A phenylalanine sits on a strand of our target, with a loop of proline, leucine and histidine just before it and acidic side chains on the strands nearby. The target is a Rieske domain-containing protein from Branchiostoma, and the sequence may cover just one domain.

Here is the target: MAAENSRRSGVSEEWRCVGPVEQLRKQKCRRLYAEAGRSQDVALFYVGEKFYALEASCAHAEGPLDQGDIEELNGCYTVVCPLHFYEFNISTGKSESGLRQQTYEVKQEDGNVYVKFGCELHLRRPERK

And here is our starting design, a helical minibinder of 63 residues: NPFADRLVPIYRTLIRSYLAQDDFYNAREAVHEIKRIGAASASIREFYRMMREALADWERRNQ

In silico complex, binder last:
């Protein structure tokens, strides 16, 4: 069925628990901090009563998409990067400019949100030790 | 919001004026203002498209 590169996906990507749905749905967007480093951080969106996950660094010049303005038109949600104002569809990562933002699979299970990702994702910036 | 939508042409002119002066900070502030007042998202997206195009033009002029 969906067997293309399944071995590659299964080795490096797993469902990472991000936190409780009830906590996470209180904000339209928040940054998830990747253990692999800041360049791997994720922007988690809650729009239209659904969760979406995009790479936090804008595909154009790495601006912070988690700080972007969110717009809605006819049920379609977009985020505008604050550096150069590129606009990406939050559900697909597509842009009118031809740029494509990386998206990640998100699911809810037993009251928690999960993102399919190659390392752990945290709600708070990791402590330095 | 019909009130906010009547202001859109005024804000378009204001934003164009800021962008003509390469004043992206105040152009964005104007977008935030009209969004806060309640302009339709289609207008807000138009304003961001204007800003994106103006910035690309600025970059070409300065490269």
């Amino acid at each position: 069925m969906a067997a293309e590169n399944s071995r590659r996906s299964g080795v490096s990507e797993e469902w990472r628990c991000v936190g409780p749905v009830e906590q996470l749905r209180k904000q339209k967007c928040r940054r998830l901090y990747a253990e692999a480093g800041r360049s791997q951080d994720v922007a988690l969106f809650y729009v239209g009563e659904k969760f979406y996950a995009l790479e936090a660094s804008c595909a154009h010049a790495e601006g912070p998409l988690d700080q972007g303005d969110i717009e809605e038109l006819n049920g379609c949600y977009t985020v505008v990067c604050p550096l150069h104002f590129y606009e990406f569809n939050i559900s697909t990562g597509k842009s009118e400019s031809g740029l494509r933002q990386q998206t990640y699979e998100v699911k809810q299970e037993d009251g928690n949100v999960y993102v399919k990702f190659g390392c752990e994702l945290h709600l708070r910036r990791p402590e330095r030790k | 919001n019909p009130f906010a939508d009547r202001l859109v042409p005024i804000y378009r002119t204001l934003i164009r004026s800021y962008l003509a002066q390469d004043d992206f900070y105040n152009a964005r502030e104007a977008v935030h203002e009209i969004k806060r007042i309640g302009a339709a998202s289609a207008s807000i997206r138009e304003f961001y498209r204007m800003m994106r195009e103006a910035l690309a033009d600025w970059e070409r002029r300065n490269q």

Nobody has measured binding here; every structure and effect comes from a computational prediction.

Our phenylalanine is the target's Phe85. The binder meets it with its second and third helices, which also reach the target's Asp69, Glu71 and Glu87. We compare each mutant with the parent, meaning the best design so far.

## Position 40

We begin with alanine 40 to serine, in a binder loop that makes no steady contact with the target. Following this change, the complex is predicted to be about equally stable. The serine finds no partner either, so its hydroxyl presumably has little to offer. We keep the parent.

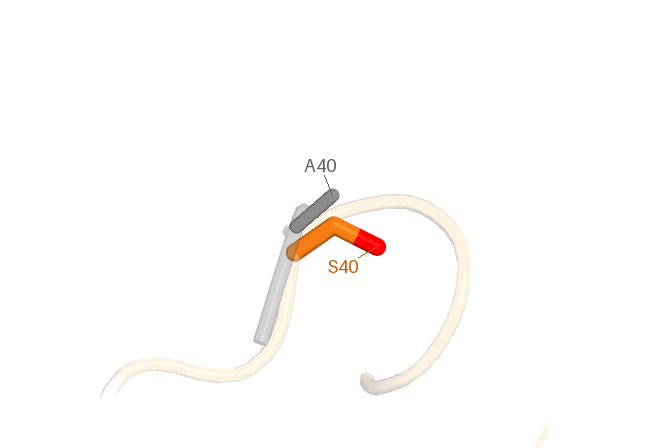
Alanine 40 to serine, with no target residue near enough to draw; close-ups show the old side chain in gray, the new in orange and target residues in blue. The close-ups each come from a single predicted structure, whose polar contacts are dashed; the text counts only contacts that most of the models share.

## Position 59

Next is glutamate 59 to glutamine, on helix 3, where the glutamate only grazes the target's His84. The modeled change appears to leave binding essentially unaffected. Glutamine does form a hydrogen bond to His84, but an extra bond at the rim may be worth little when water can serve equally well. Glutamate stays.

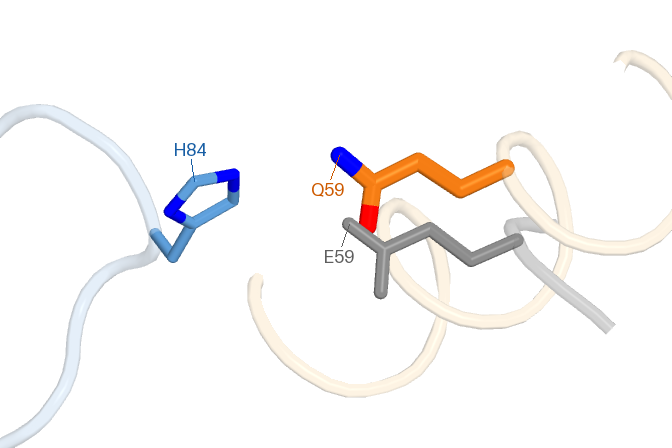
Glutamate 59 to glutamine, beside the target's His84.

## Position 49

Now take arginine 49 to lysine. This helix 3 arginine forms a salt bridge with the target's Glu96. No real effect on affinity is expected. Lysine keeps the charge but holds no steady contact, which suggests that the bridge contributes little. The parent stands.

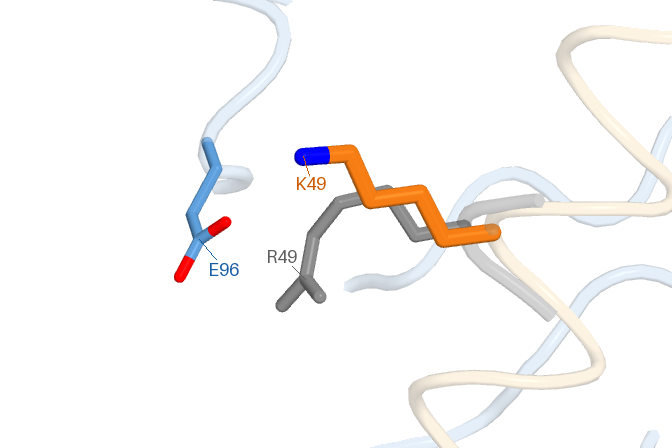
Arginine 49 to lysine, with the target's Glu96.

## Positions 35 and 41

This mutant combines lysine 35 to asparagine with serine 41 to tyrosine. The lysine, on helix 2, forms a salt bridge with the target's Glu71 and a hydrogen bond to its Ile70 backbone. The serine, on helix 3, hydrogen-bonds to the target's Glu71 and Glu72 backbone.

Predicted affinity falls relative to the parent. The binder has no reliable placement, so we cannot read new contacts, and this pair alone cannot tell us which change is responsible. Neither is kept.

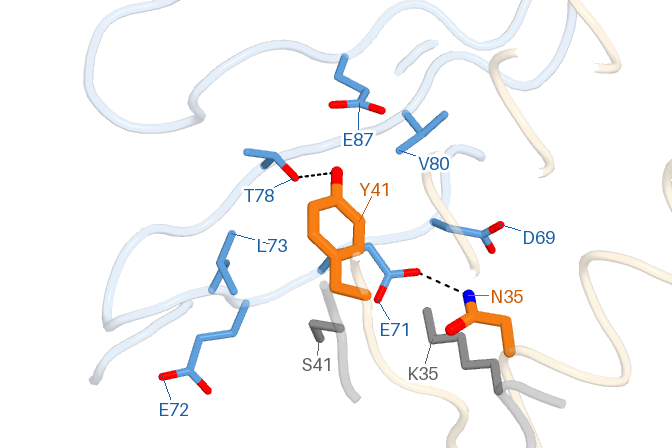
Serine 41 to tyrosine and lysine 35 to asparagine, among target residues including Asp69, Glu71, Glu72 and Glu87.

## Position 35

Here is lysine 35 to asparagine by itself, again replacing the link to the target's Glu71 and Ile70 backbone. The modeled interaction loses strength against the parent. Once more the docking is uncertain, so this change suffices to do harm without the tyrosine. A short, neutral amide probably cannot supply lysine's reach and charge. Lysine remains.

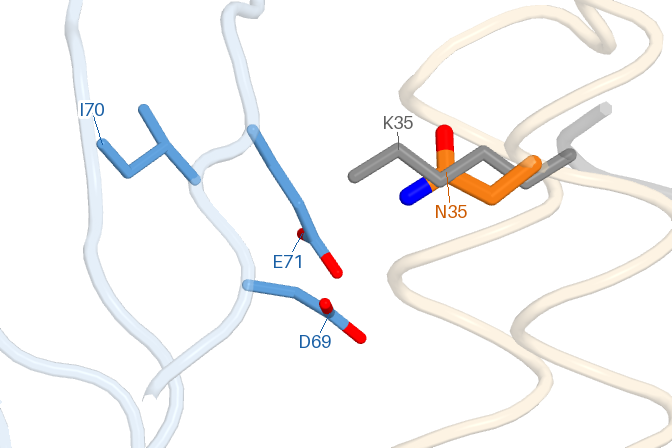
Lysine 35 to asparagine, with the target's Asp69, Ile70 and Glu71.

## Positions 2 and 48

We now pair proline 2 to serine with tyrosine 48 to tryptophan. The proline, on helix 1, has no steady target contact. The tyrosine, on helix 3, packs against the target's Asp69, Val80 and Phe85 and hydrogen-bonds to Asp69.

Under these changes, the interface is predicted to become stronger. Tryptophan keeps that packing, extends it to the target's Glu71 and moves the hydrogen bond there, while the binder's Ser41 loses its own bond to Glu71. Ser2 makes no lasting contact. Broader coverage by the larger ring is a plausible explanation, although the two changes are never separated. Both pass into the new parent.

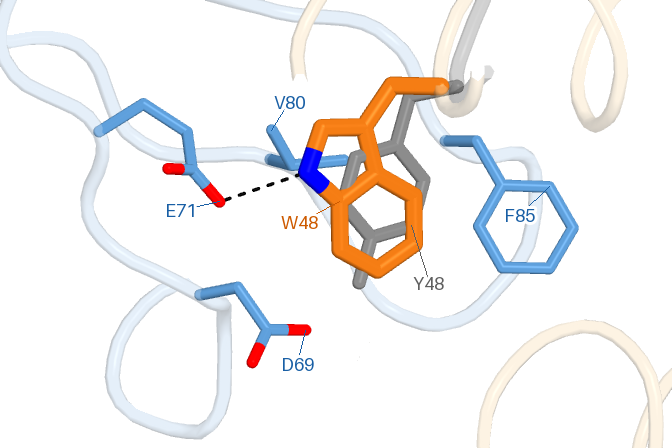
Tyrosine 48 to tryptophan, with the target's Asp69, Glu71, Val80 and Phe85.

## Position 51

Consider methionine 51 to histidine, on helix 3, where methionine rests against the target's Phe85. Following this change, the predicted complex is much less stable, and no convincing binding arrangement emerges. A polar imidazole is likely a poor match for a spot that offers nonpolar packing. We keep methionine.

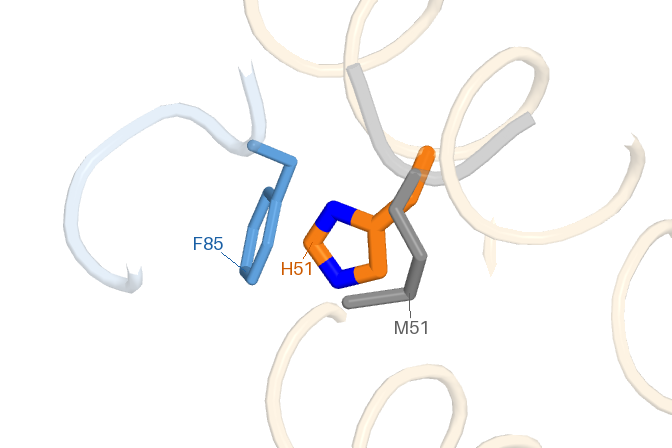
Methionine 51 to histidine, next to the target's Phe85.

## Position 32

On helix 2 we have histidine 32 to asparagine. The histidine both packs against the target's Asp69 and hydrogen-bonds to it. The modeled change appears to impair binding severely. Yet asparagine keeps the hydrogen bond, and the binder's Arg28 gains one to the target's Gln67 backbone. The ring's lost packing may matter, though the contacts hardly explain so large a drop. Histidine stays.

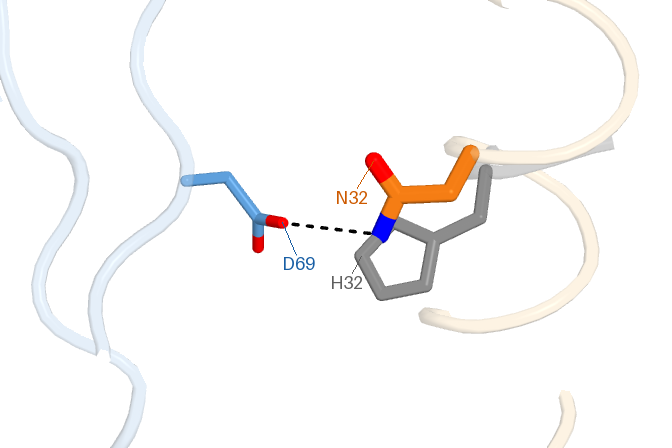
Histidine 32 to asparagine, with the target's Asp69.

## Position 35 again

This time it is lysine 35 to arginine. In the current parent, lysine packs against the target's Glu71, pairs with its charge and hydrogen-bonds to the Ile70 backbone. The expected effect on affinity is detrimental. Arginine preserves all of this and adds a salt bridge to the target's Asp69, so the contacts do not explain the result. Taken with asparagine, it suggests that lysine's shape matters as well as its charge. The parent is unchanged.

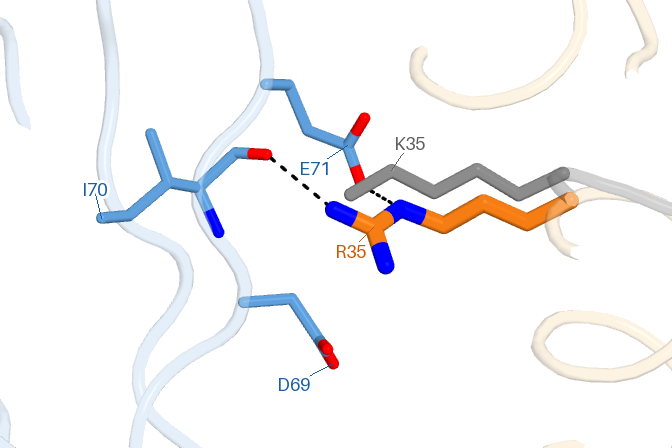
Lysine 35 to arginine, with the target's Asp69, Ile70 and Glu71.

## Positions 35 and 45

Now lysine 35 to arginine comes with arginine 45 to glutamine. The lysine holds the target's Glu71 and Ile70 backbone, while the arginine, on helix 3, packs against the target's Glu87 and forms salt bridges with Glu87 and Glu96.

Predicted affinity falls sharply, and the binder's position becomes uncertain. The loss exceeds that from Arg35 alone, so removing a positive charge facing two glutamates probably adds to the damage, at least in this combination. We discard both.

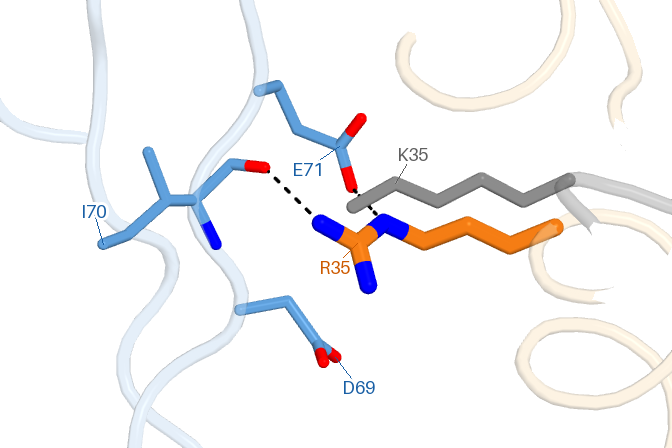
Lysine 35 to arginine in the double mutant, with the target's Asp69, Ile70 and Glu71.

## Position 48

Next comes tryptophan 48 to arginine. The tryptophan covers the target's Asp69, Glu71, Val80 and Phe85, with a hydrogen bond to Glu71. The modeled interaction gains strength over the parent.

Arginine forms salt bridges with both acids and still packs against Val80 and Phe85. It seems to suit this mixed surface, offering a hydrocarbon stem and a charged tip. The binder also shifts. Its Arg28 now touches the target's Leu83, and its Val31 meets Phe85. Its His32 trades the hydrogen bond to Asp69 for one to the target's Pro82 backbone, while its Lys35 gives up the Ile70 bond and the packing on Glu71. The gain may therefore reflect the whole rearrangement. This becomes the parent.

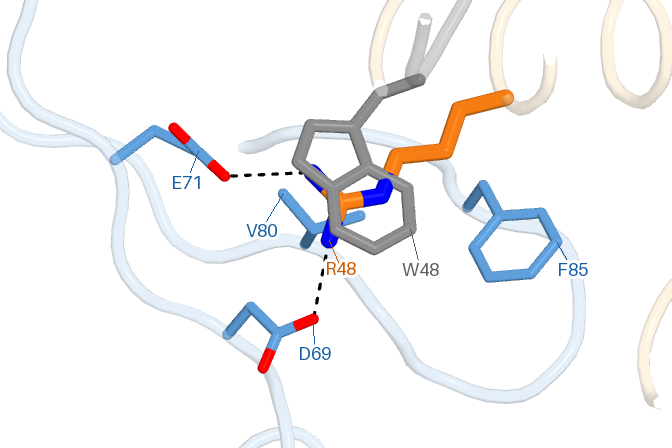
Tryptophan 48 to arginine, with the target's Asp69, Glu71, Val80 and Phe85.

## Position 51 again

We turn to methionine 51 to phenylalanine. The methionine now lies against the target's His84 and Phe85. Under this change, the interface is expected to become stronger.

Phenylalanine has the same two partners, but its broad, nonpolar ring probably fits them better, without histidine's polar nitrogens. Elsewhere, the binder's Arg28 gains a hydrogen bond to the target's Leu83 backbone, and its Leu55 loses touch with the target's His60. We carry Phe51 forward.

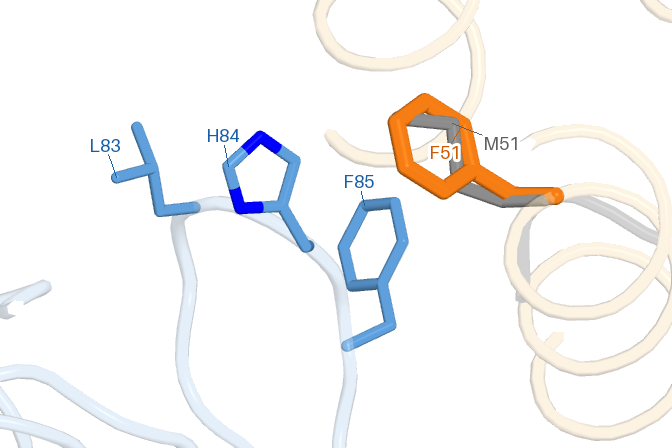
Methionine 51 to phenylalanine, with the target's Leu83, His84 and Phe85.

## Position 51 once more

What about phenylalanine 51 to leucine, replacing the ring that lies on the target's His84 and Phe85? Following this change, the complex is predicted to be less stable. Leucine touches both residues too, so the difference presumably lies in the quality of packing, with a smaller, branched group covering less than a flat ring. Phenylalanine stays.

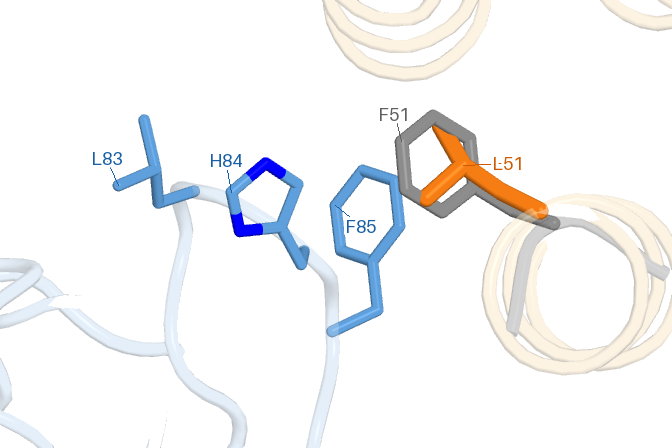
Phenylalanine 51 to leucine, with the target's Leu83, His84 and Phe85.

## Position 52

One step along helix 3 is arginine 52 to glutamine. The arginine packs against the target's Phe85 and Tyr86, hydrogen-bonds to the Phe85 backbone and forms a salt bridge with Glu87. The modeled change appears to impair binding greatly.

Glutamine still touches Phe85 and bonds to the backbone of both His84 and Phe85. However, the Tyr86 packing and the salt bridge disappear, as does a hydrogen bond from the binder's Glu59 to the target's His60. Backbone bonds apparently cannot replace arginine's length and charge. We keep the parent.

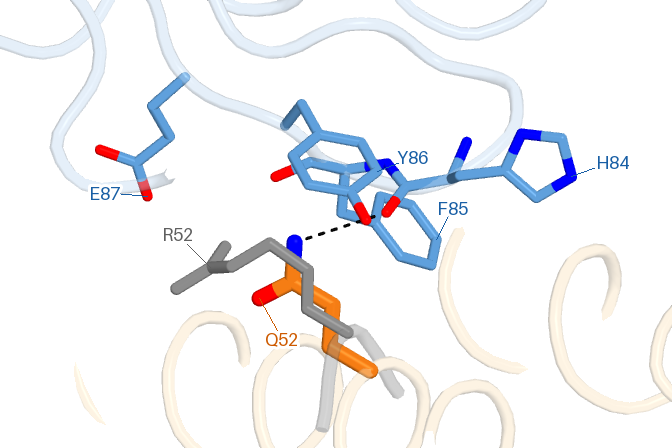
Arginine 52 to glutamine, with the target's His84, Phe85, Tyr86 and Glu87.

## Positions 31 and 32

On helix 2, valine 31 to isoleucine accompanies histidine 32 to serine. Both original residues touch the target's Phe85, and the histidine also packs against the target's Pro82 and hydrogen-bonds to its backbone.

The expected effect on affinity is strongly detrimental. Isoleucine still meets Phe85, whereas serine holds no steady contact. Losing the histidine ring is the likelier cause, in keeping with the asparagine mutant, but we cannot exclude a cost from isoleucine. Neither is kept.

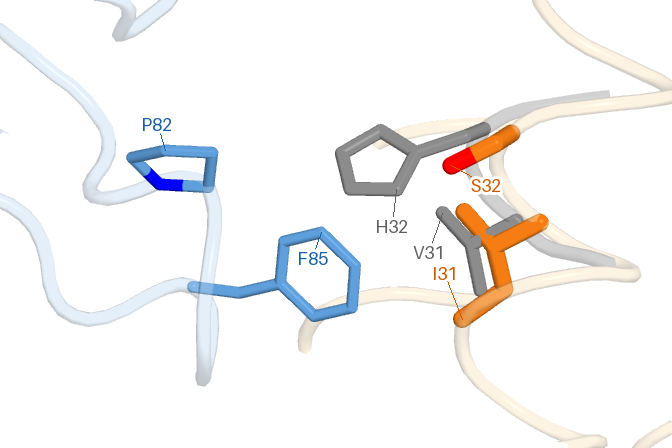
Histidine 32 to serine and valine 31 to isoleucine, with the target's Pro82 and Phe85.

## Position 52 again

Now we have arginine 52 to glycine, at the residue that spans the target's Phe85, Tyr86 and Glu87. Predicted affinity falls far below the parent's. Glycine makes no lasting contact and may also loosen the helix. As with glutamine, the missing reach and charge offer a likely explanation. Arginine remains.

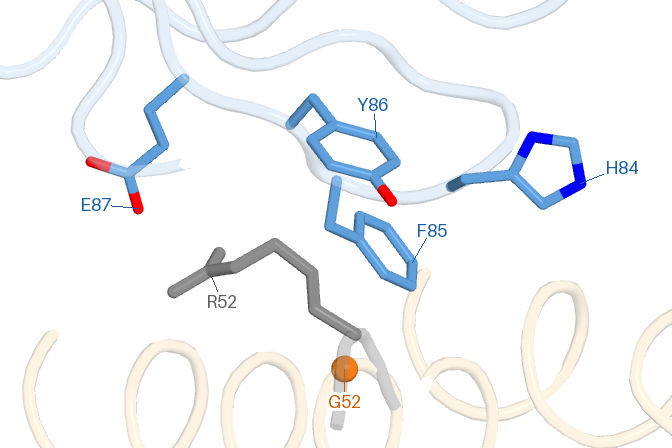
Arginine 52 to glycine, with the target's His84, Phe85, Tyr86 and Glu87.

## Position 48 again

Here the change is arginine 48 to alanine. The arginine bridges the target's Asp69 and Glu71 and packs against Val80 and Phe85. The modeled interaction loses a great deal of strength. Alanine touches only Phe85, and the binder's Arg28 loses its bond to the target's Leu83 backbone. A methyl group is presumably too small to span the nonpolar patch and reach the acids. The parent stands.

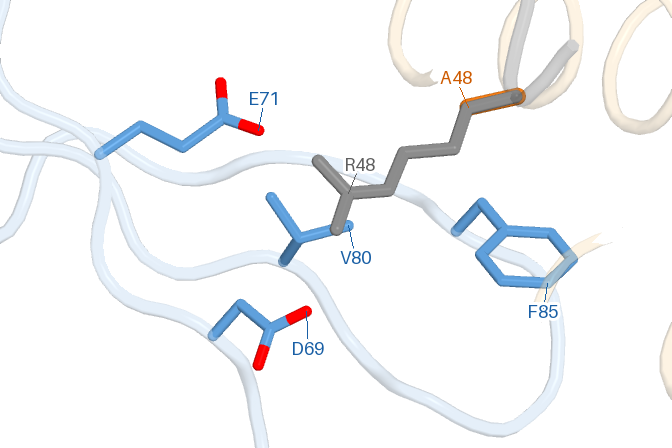
Arginine 48 to alanine, with the target's Asp69, Glu71, Val80 and Phe85.

## What the target wants

Our best design carries proline 2 to serine, tyrosine 48 to arginine by way of tryptophan, and methionine 51 to phenylalanine. It is predicted to bind far better than the start, with a confidently modeled interface.

Its sequence is: NSFADRLVPIYRTLIRSYLAQDDFYNAREAVHEIKRIGAASASIREFRRMFREALADWERRNQ

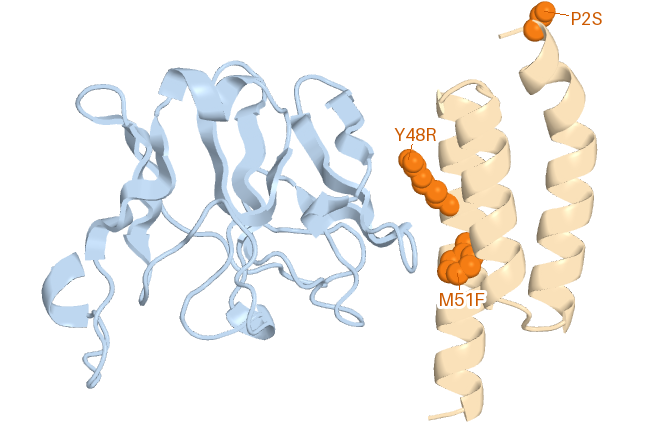
The final complex, with the target in pale blue, the binder in pale orange and side chains that differ from the start as orange spheres.

The predictions favor surrounding the target's Phe85, here with the binder's Arg28, Val31, His32, Arg48, Phe51 and Arg52. They favor a nonpolar aromatic ring at binder position 51, against the target's His84 and Phe85, and histidine at 32, against its Pro82.

They also favor long, positive side chains that pack while reaching an acid: Arg48 for the target's Asp69 and Glu71, and Arg52 for its Glu87. The binder's Lys35 and Arg45, which end up paired with Asp69 and Glu71 respectively, look worth keeping, though both were probed before the binder shifted, and Arg45 only in a double mutant. Binder positions 40, 49 and 59 tolerate the mild changes tried.

What the predictions disfavor is shortening the binder's side chains at 32, 35, 48 or 52, placing histidine or leucine at 51, or assuming that an extra salt bridge makes arginine an improvement on lysine at 35.